The surface that this minibinder covered on Imm1, an immunity protein from Micromonospora, was a patch of β-sheet bordered by loops and helices, where hydrophobic side chains lay between acidic and basic ones. All structures and binding effects described here were computed, not observed in experiments.

Target sequence: MALTSDILERDAMERHAATEFRFLVTDAGASVAREPDASRTVLAYLMAEAFVEVELDWQEGAVFVLVARAVDGGRPGGYYVDHRGRKVRWHLVRAVDHSSRPGAADVAADLRRVTRGSGRDAMVGQIDALAAALRQVLPELPTLVQQLNRTRSAMPGARVA

Starting binder, 63 residues: MKIRFFKNRIEVDTDEGYLLKFRRGEKDYSALVYREGDLLHHVKAKTLQQVVDWVKKNVLGIN

Modelled complex:
């Protein structure tokens, strides 16, 4: 079996993400699980009231951070939507949109700008920006996700043109 | 509507201006929904039908 440069680059990227998101473990008491497959690797962080997935999407060349409430001390069910088709996981930038902290709008704008890129260099910058943004909103995160969950009751499917 | 087939995904440019990327993973299927370069949705489910149904209902307004 021969290693390719792609396998080595993926391993390095996973280590970078684990390093930048380590504050979830050290400061917020998260447990972490690594869930790799051919198209992506997910680092899943479970906390008392929140669940965070850092998805390294090799096929898209992008990093996504999804946030949710913890359910009975565990991760929400296996789908990104519940049995009624409503979202239970949200992009981090949506949680930042709901923060009333000074500077939150600038953070959200920066995340949107950074997440438009793709490829290995873009992924490094995305990890850095997403980790920094999550660190800023982490104390509010369960509340922000709860607010997002309330919006889905008002908005499912109705906004599609 | 323009449909492009790739080895591991299907890309759809809808008349409404969405770019939909449907992908197969090892244990699930996913869709990425873009509009004007912005990622609006990222959904996963155990079957392709579940992912497609979600996009049809929640993005395209088709029941």
């Amino acid at each position: 079996m021969a290693l390719t440069s792609d396998i080595l680059e993926r391993d390095a990227m996973e280590r970078h993400a684990a390093t930048e998101f380590r504050f979830l473990v050290t400061d917020a008491g998260a447990s972490v699980a690594r869930e790799p497959d051919a198209s992506r690797t997910v680092l899943a962080y479970l906390m008392a009231e929140a669940f965070v997935e850092v998805e390294l999407d090799w096929q898209e060349g992008a990093v996504f951070v999804l946030v949710a409430r913890a359910v009975d001390g565990g991760r929400p069910g296996g789908y990104y939507v519940d049995h009624r088709g409503r979202k239970v996981r949200w992009h981090l930038v949506r949680a930042v949109d709901h923060s009333s902290r000074p500077g939150a709008a600038d953070v959200a704008a920066d995340l949107r700008r950074v997440t438009r890129g793709s490829g290995r260099d873009a992924m490094v910058g995305q990890i850095d920006a997403l980790a920094a943004a999550l660190r800023q909103v982490l104390p509010e995160l369960p509340t922000l996700v709860q607010q997002l969950n309330r919006t889905r009751s008002a908005m499912p499917g109705a906004r599609v043109a | 509507m323009k449909i492009r087939f790739f080895k591991n995904r299907i890309e759809v440019d809808t008349d409404e201006g969405y770019l939909l990327k449907f992908r197969r993973g090892e244990k699930d299927y996913s869709a990425l929904v873009y509009r004007e370069g912005d990622l609006l949705h990222h959904v996963k489910a155990k079957t392709l039908q579940q992912v497609v149904d979600w996009v049809k209902k929640n993005v395209l307004g088709i029941n």

The binder's fifth strand ran across this patch, placing L39 and H42 against the target's F64, and K44 against its Y80. On the third strand, K21 and R23 paired with an acidic stretch of the target around E60. Each step below was made on the best design so far, called the reference, and compared with it.

The R9S/R23I/L39T variant was thought to leave the binder less able to bind the target, and the starting design remained the reference. No reliable bound structure emerged. R23 had formed salt bridges with the target's D57 and E60, which isoleucine cannot do, and L39 had rested on the target's F64 and H91. Either loss may have mattered, whereas R9 had only grazed the target's Q59.

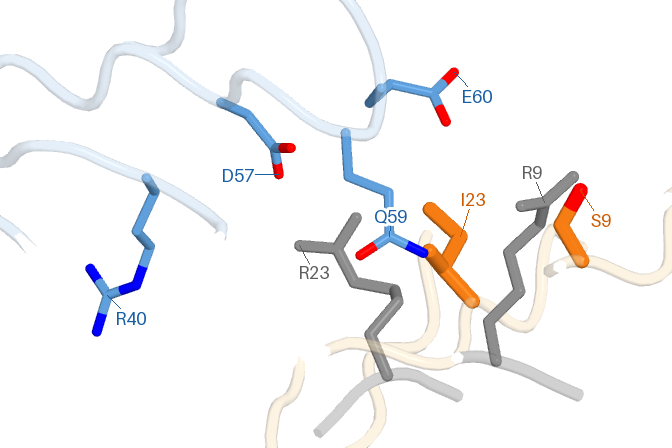
R23I and R9S are shown near the target's R40, D57, Q59 and E60, with old side chains in gray, new ones in orange and target residues in blue. Each close-up shows one of several predicted models, with close polar atoms joined by dashes; the text follows the consensus of the predictions, so the two can differ.

In the E26K/D38N variant, predicted recognition of the target was poorer, and the pair was dropped. Lysine at loop position 26 might have relieved repulsion from the target's D37, but asparagine at 38 removed the charge that had paired with the target's R116. The binder could not be placed with confidence, so the cause stayed uncertain.

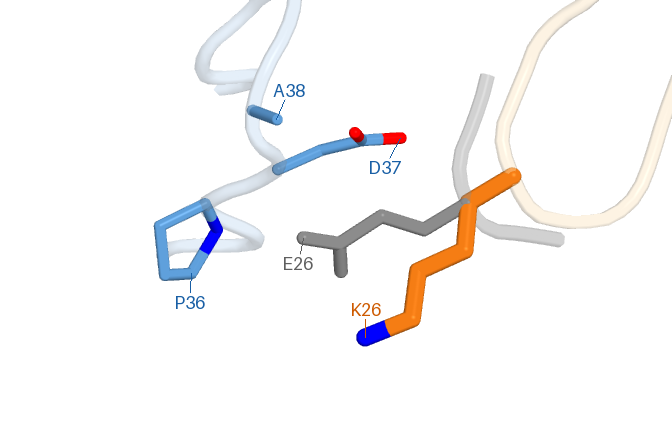
E26K is shown beside the target's P36, D37 and A38.

With R9K/G25F/H42F, the modelled interaction was reinforced, and this design became the reference. On the second strand, K9 gained a salt bridge with the target's E60. In the loop, F25 lay against the target's D37, S39 and R40, where glycine had offered almost nothing. F42 kept histidine's contacts with the target's F64 and Y80 and added E55 and L66, plausibly because a nonpolar ring suited this largely hydrophobic site. The binder also shifted, and its Y34 lost a hydrogen bond to the target's E60. No single change could be given the credit.

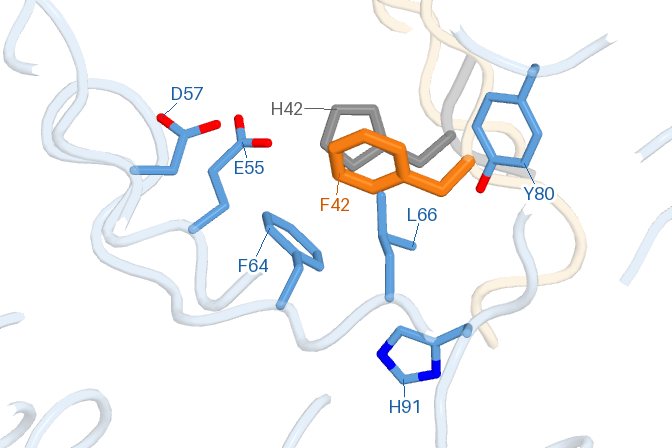
H42F is shown among the target's E55, F64, L66 and Y80.

The R23Y/K46W variant was expected to be far less able to bind, and was discarded. No dependable model of the complex was obtained. Tyrosine could not replace the salt bridges from R23 to the target's D57 and E60, which was a likely cost, although a bulky tryptophan might also have fitted poorly where the loop residue K46 had met the target's Y79.

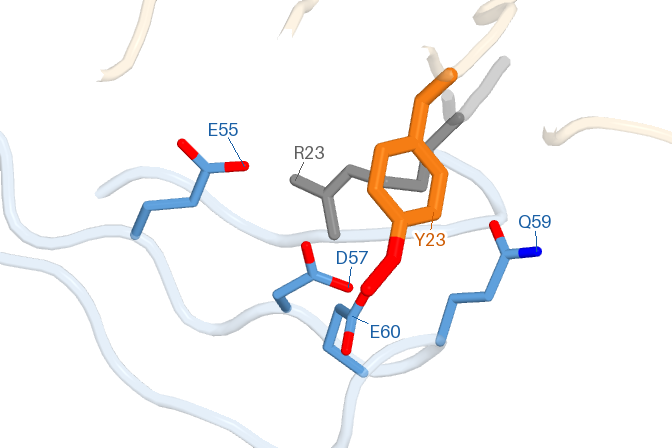
R23Y is shown with the target's E55, D57, Q59 and E60.

In the K9R/E26I variant, computed recognition was poorer, so the reference stood. Arginine kept the charge at position 9 but lost the salt bridge to the target's E60, suggesting that the shape of the side chain mattered too. Isoleucine at 26 removed a repulsion from the target's D37, but the packing and backbone hydrogen bond with that residue went as well.

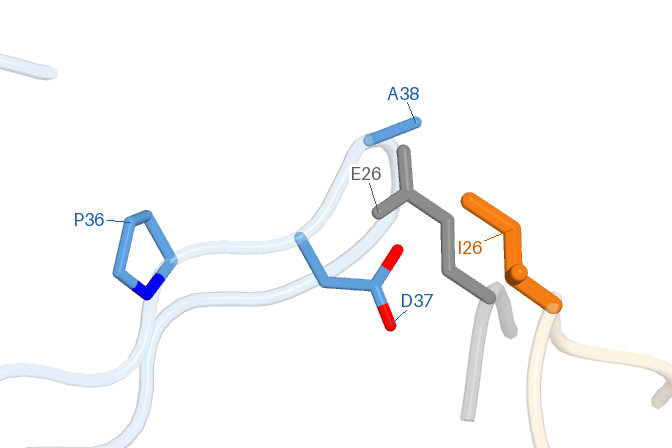
E26I is shown next to the target's P36, D37 and A38.

After E26A/L40K, the predicted interaction was essentially undisturbed, and neither change was adopted. A26 retained the backbone hydrogen bond to the target's D37, so the glutamate side chain appeared dispensable. Position 40, on the fifth strand, hardly reached the target's R94 as either leucine or lysine.

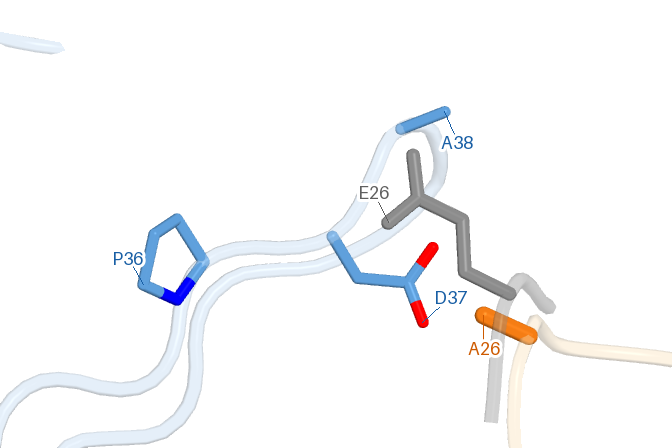
E26A is shown with the target's P36, D37 and A38.

The K44R/A45M variant was thought to leave the binder far better able to bind, and it became the reference. R44 gave up lysine's salt bridges with the target's E53 and E55, but gained a hydrogen bond to the backbone of its G78 and stayed paired with its Y80. Next along the fifth strand, M45 reached the target's V81, where alanine had merely brushed Y79. The binder's L39 also gained a backbone hydrogen bond to the target's H91. A better seated strand may have outweighed the lost charge pairs.

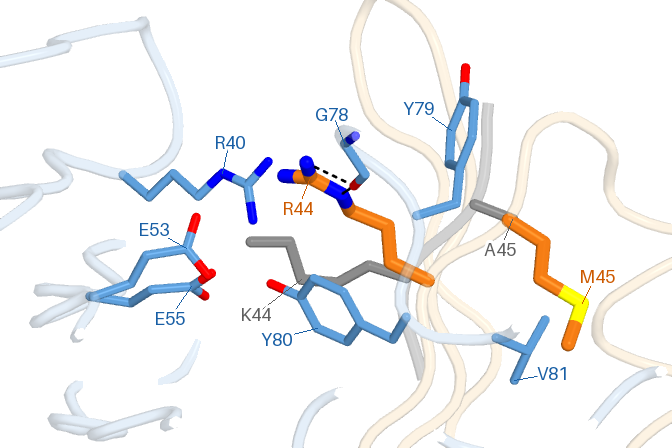
K44R and A45M are shown with the target's E53, E55, G78, Y79, Y80 and V81.

In the F42E/V43N variant, recognition was predicted to be far poorer, and both changes were rejected. The complex could not be modelled reliably, but the old contacts suggested a reason. Glutamate would have put a negative charge among the target's F64, L66 and Y80, close to its acidic E55. Asparagine also replaced a valine that had leaned on the target's K87, and it generally suits strands less well.

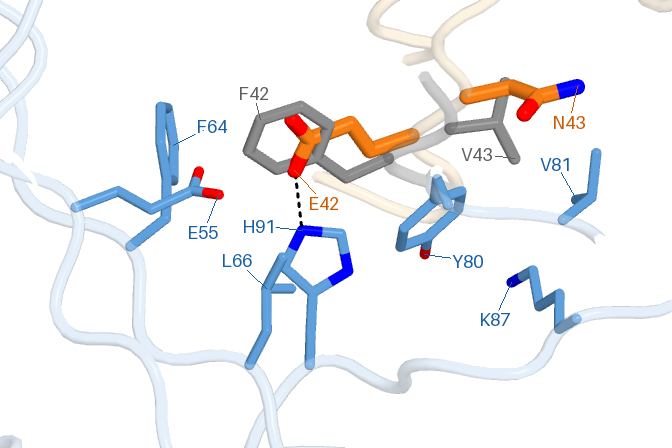
F42E and V43N are shown with the target's E55, F64, L66, Y80 and K87.

Owing to H41Y/R44Y, the computed interaction was severely undermined, and the reference was kept. Y41 lost histidine's hydrogen bond to the target's K87. Y44 found hydrogen bonds to the target's R40 and E55, but lost those to the backbone of G78 and Y80, while the binder's F42 came away from Y80. The new bonds apparently could not replace those that had held the strand in place.

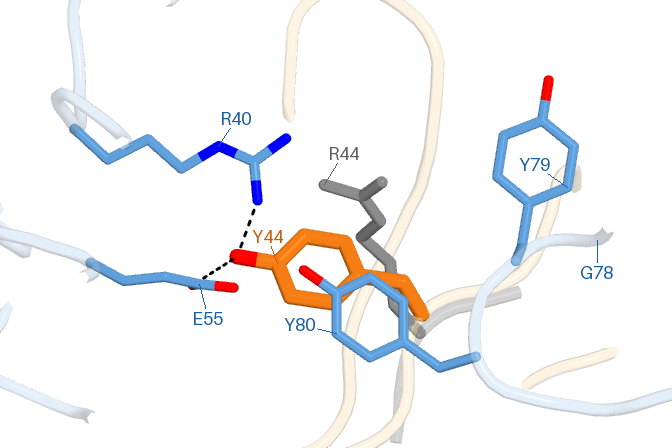
R44Y is shown among the target's R40, E55, G78, Y79 and Y80.

The E16Q/M45A variant was expected to be much less able to bind, and was set aside. Loop position 16 had no lasting contact with the target in either form. The likelier cause was the return to alanine at 45, which removed the hydrophobic contact with the target's V81. The binder's V43 also lost touch with the target's K87.

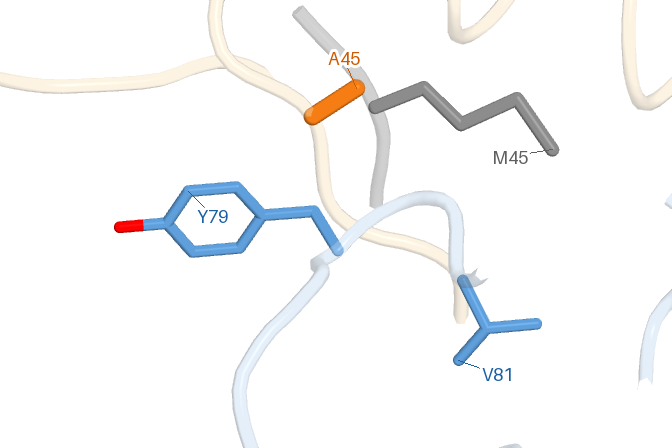
M45A is shown beside the target's Y79 and V81.

In the K7R/V43I variant, predicted recognition was better, and both changes entered the reference. The contacts did not explain the gain. Loop position 7 stayed clear of the target, and I43 only skimmed the target's Y80 and V81, whereas valine had rested on its K87.

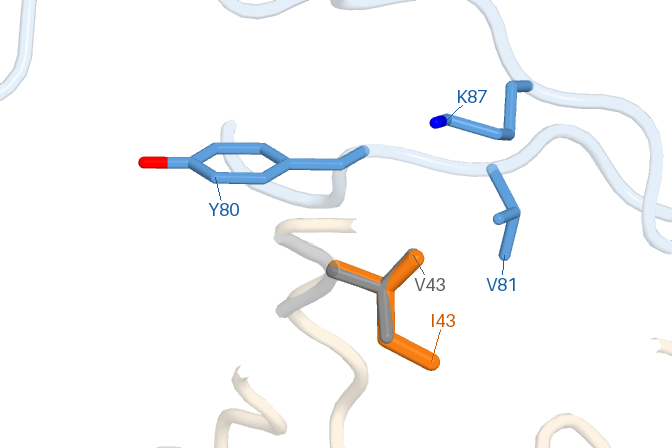
V43I is shown near the target's Y80, V81 and K87.

With F42I/I43V, the modelled interaction was badly undermined, and the pair was dropped. I42 still touched the target's F64, L66 and Y80 but no longer its E55, and the backbone hydrogen bonds from the binder's L39 and R44 to the target's H91 and Y80 disappeared. A smaller, branched side chain may have seated the strand less well than a flat ring, although undoing the change at 43 could have contributed.

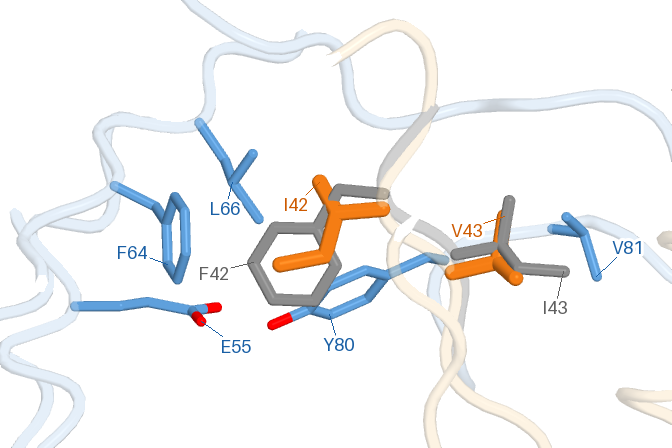
F42I and I43V are shown with the target's E55, F64, L66, Y80 and V81.

The Y18I/K57R variant was thought to leave the binder about as able to bind as before, so the reference stayed. Y18 on the third strand and K57 on the helix had scarcely reached the target's R159 and G157, respectively. Losing such marginal contacts seemed to cost little.

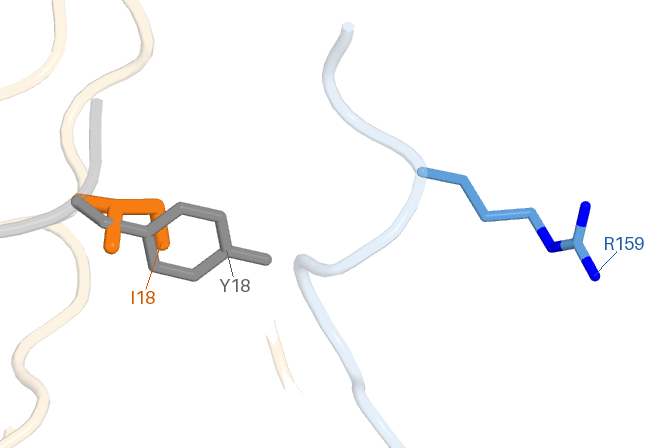
Y18I is shown near the target's R159.

In the F42H/T47E variant, computed recognition was far poorer, and neither change was kept. H42 formed a hydrogen bond with the target's H91 but lost the packing against its E55 and L66, and the binder's L39 lost its backbone bond to H91. Loop position 47 made no persistent contact either way, which pointed to the loss of phenylalanine without excluding an effect of the added charge.

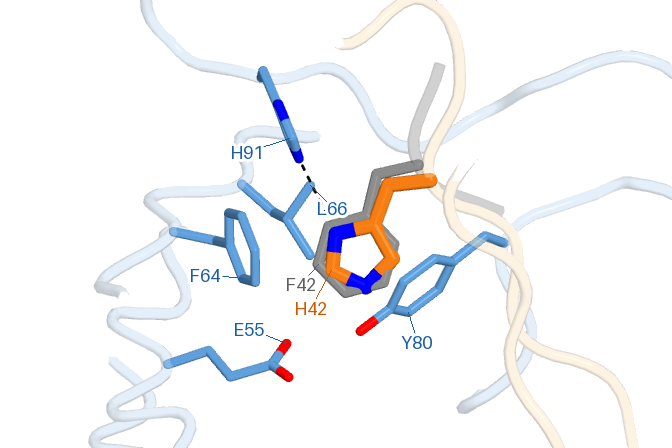
F42H is shown among the target's E55, F64, L66, Y80 and H91.

Due to D38L/L39F, the predicted interaction was greatly undermined, and the reference held. L38 still lay against the target's R112 but could not form aspartate's salt bridge with its R116. The larger F39 kept the contacts with the target's F64 and H91 and reached T115, yet its backbone hydrogen bond moved from H91 to R112. Extra hydrophobic bulk seemed a poor exchange for the original polar pairing.

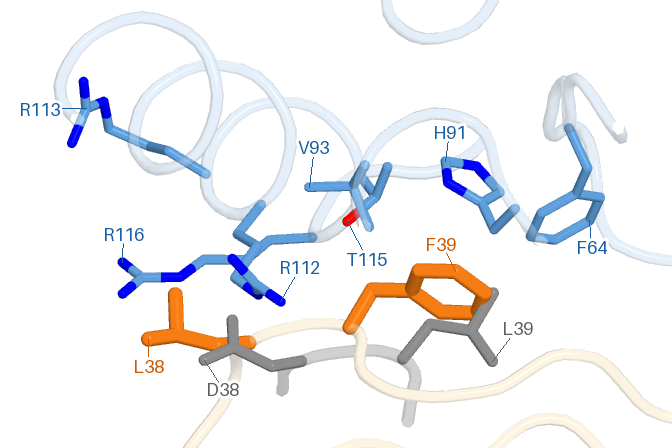
D38L and L39F are shown with the target's F64, H91, R112, T115 and R116.

The G37E/H41S/M45F variant was expected to be far less able to bind, and was discarded. E37, in a loop, touched the target's R116 without forming a salt bridge. The short S41 lost histidine's hydrogen bond to the target's K87 and its contact with V160. F45 still met the target's V81, but the binder's L39 lost its backbone bond to the target's H91 and F42 parted from the target's Y80, suggesting a disturbance along the strand.

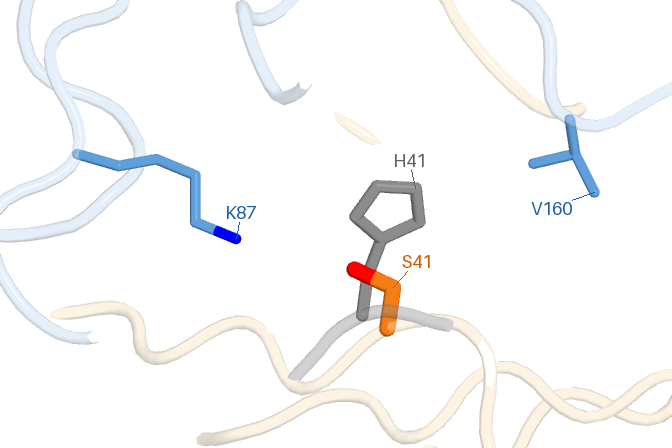
H41S is shown with the target's K87 and V160.

In the K9R/K27W variant, recognition was predicted to be far poorer, and the reference was unchanged. Arginine at 9 again failed to make lysine's salt bridge with the target's E60, and the binder's L39 lost its backbone bond to the target's H91. Loop position 27 only grazed the target's Y79 before and after, though tryptophan could have shared the blame.

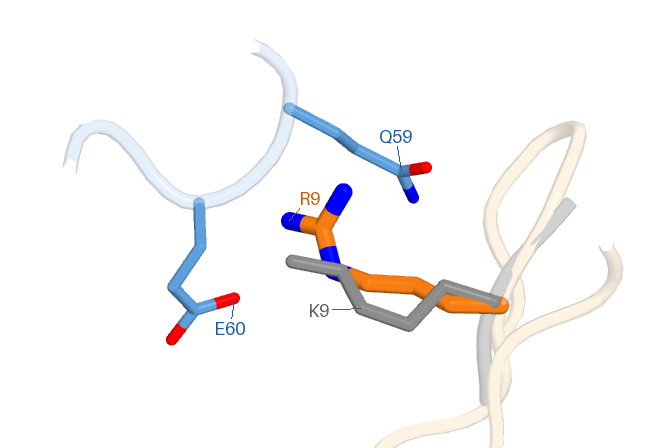
K9R is shown beside the target's Q59 and E60.

The best design overall carried K7R/R9K/G25F/H42F/V43I/K44R/A45M. It was predicted to bind far better than the starting design, and its interface was modelled with confidence.

Final binder: MKIRFFRNKIEVDTDEGYLLKFRRFEKDYSALVYREGDLLHFIRMKTLQQVVDWVKKNVLGIN

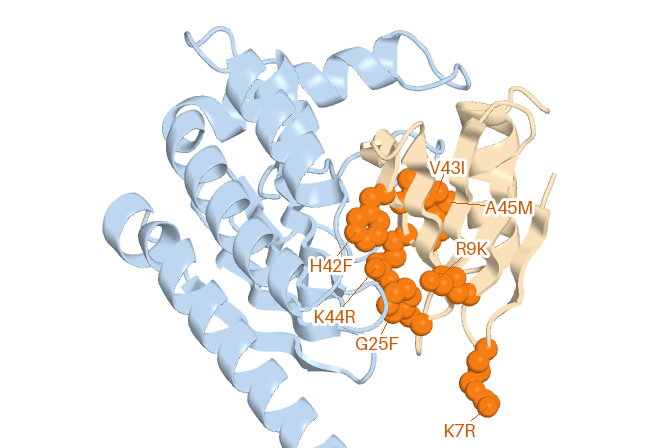
The final complex is shown with the target in pale blue, the binder in pale orange and the side chains that differ from the start as orange spheres.

Taken together, the predictions favored a binder whose fifth strand was tied by backbone hydrogen bonds from positions 39 and 44 to the target's H91 and Y80. Along that strand, they favored phenylalanine at 42 against the target's F64, L66 and Y80, methionine at 45 reaching its V81, and leucine at 39 on its F64 and H91. Polar side chains completed the fit: aspartate at 38 for the target's R116, histidine at 41 for its K87, and arginine at 44, which paired with its E55 in the final model. Elsewhere, the preferred designs met the target's D57 and E60 with basic residues (K9, K21 and R23), covered its S39 and R40 with F25, and kept W54 against its V81 and K87.

The predictions disfavored variants with a charged, polar or smaller residue at binder position 42, alanine at 45, tyrosine at 44, arginine at 9, a replacement for H41, or no charge at 23 or 38. Because the changes always came in groups, each of these preferences remained an inference, best supported where it recurred, as at positions 42 and 9.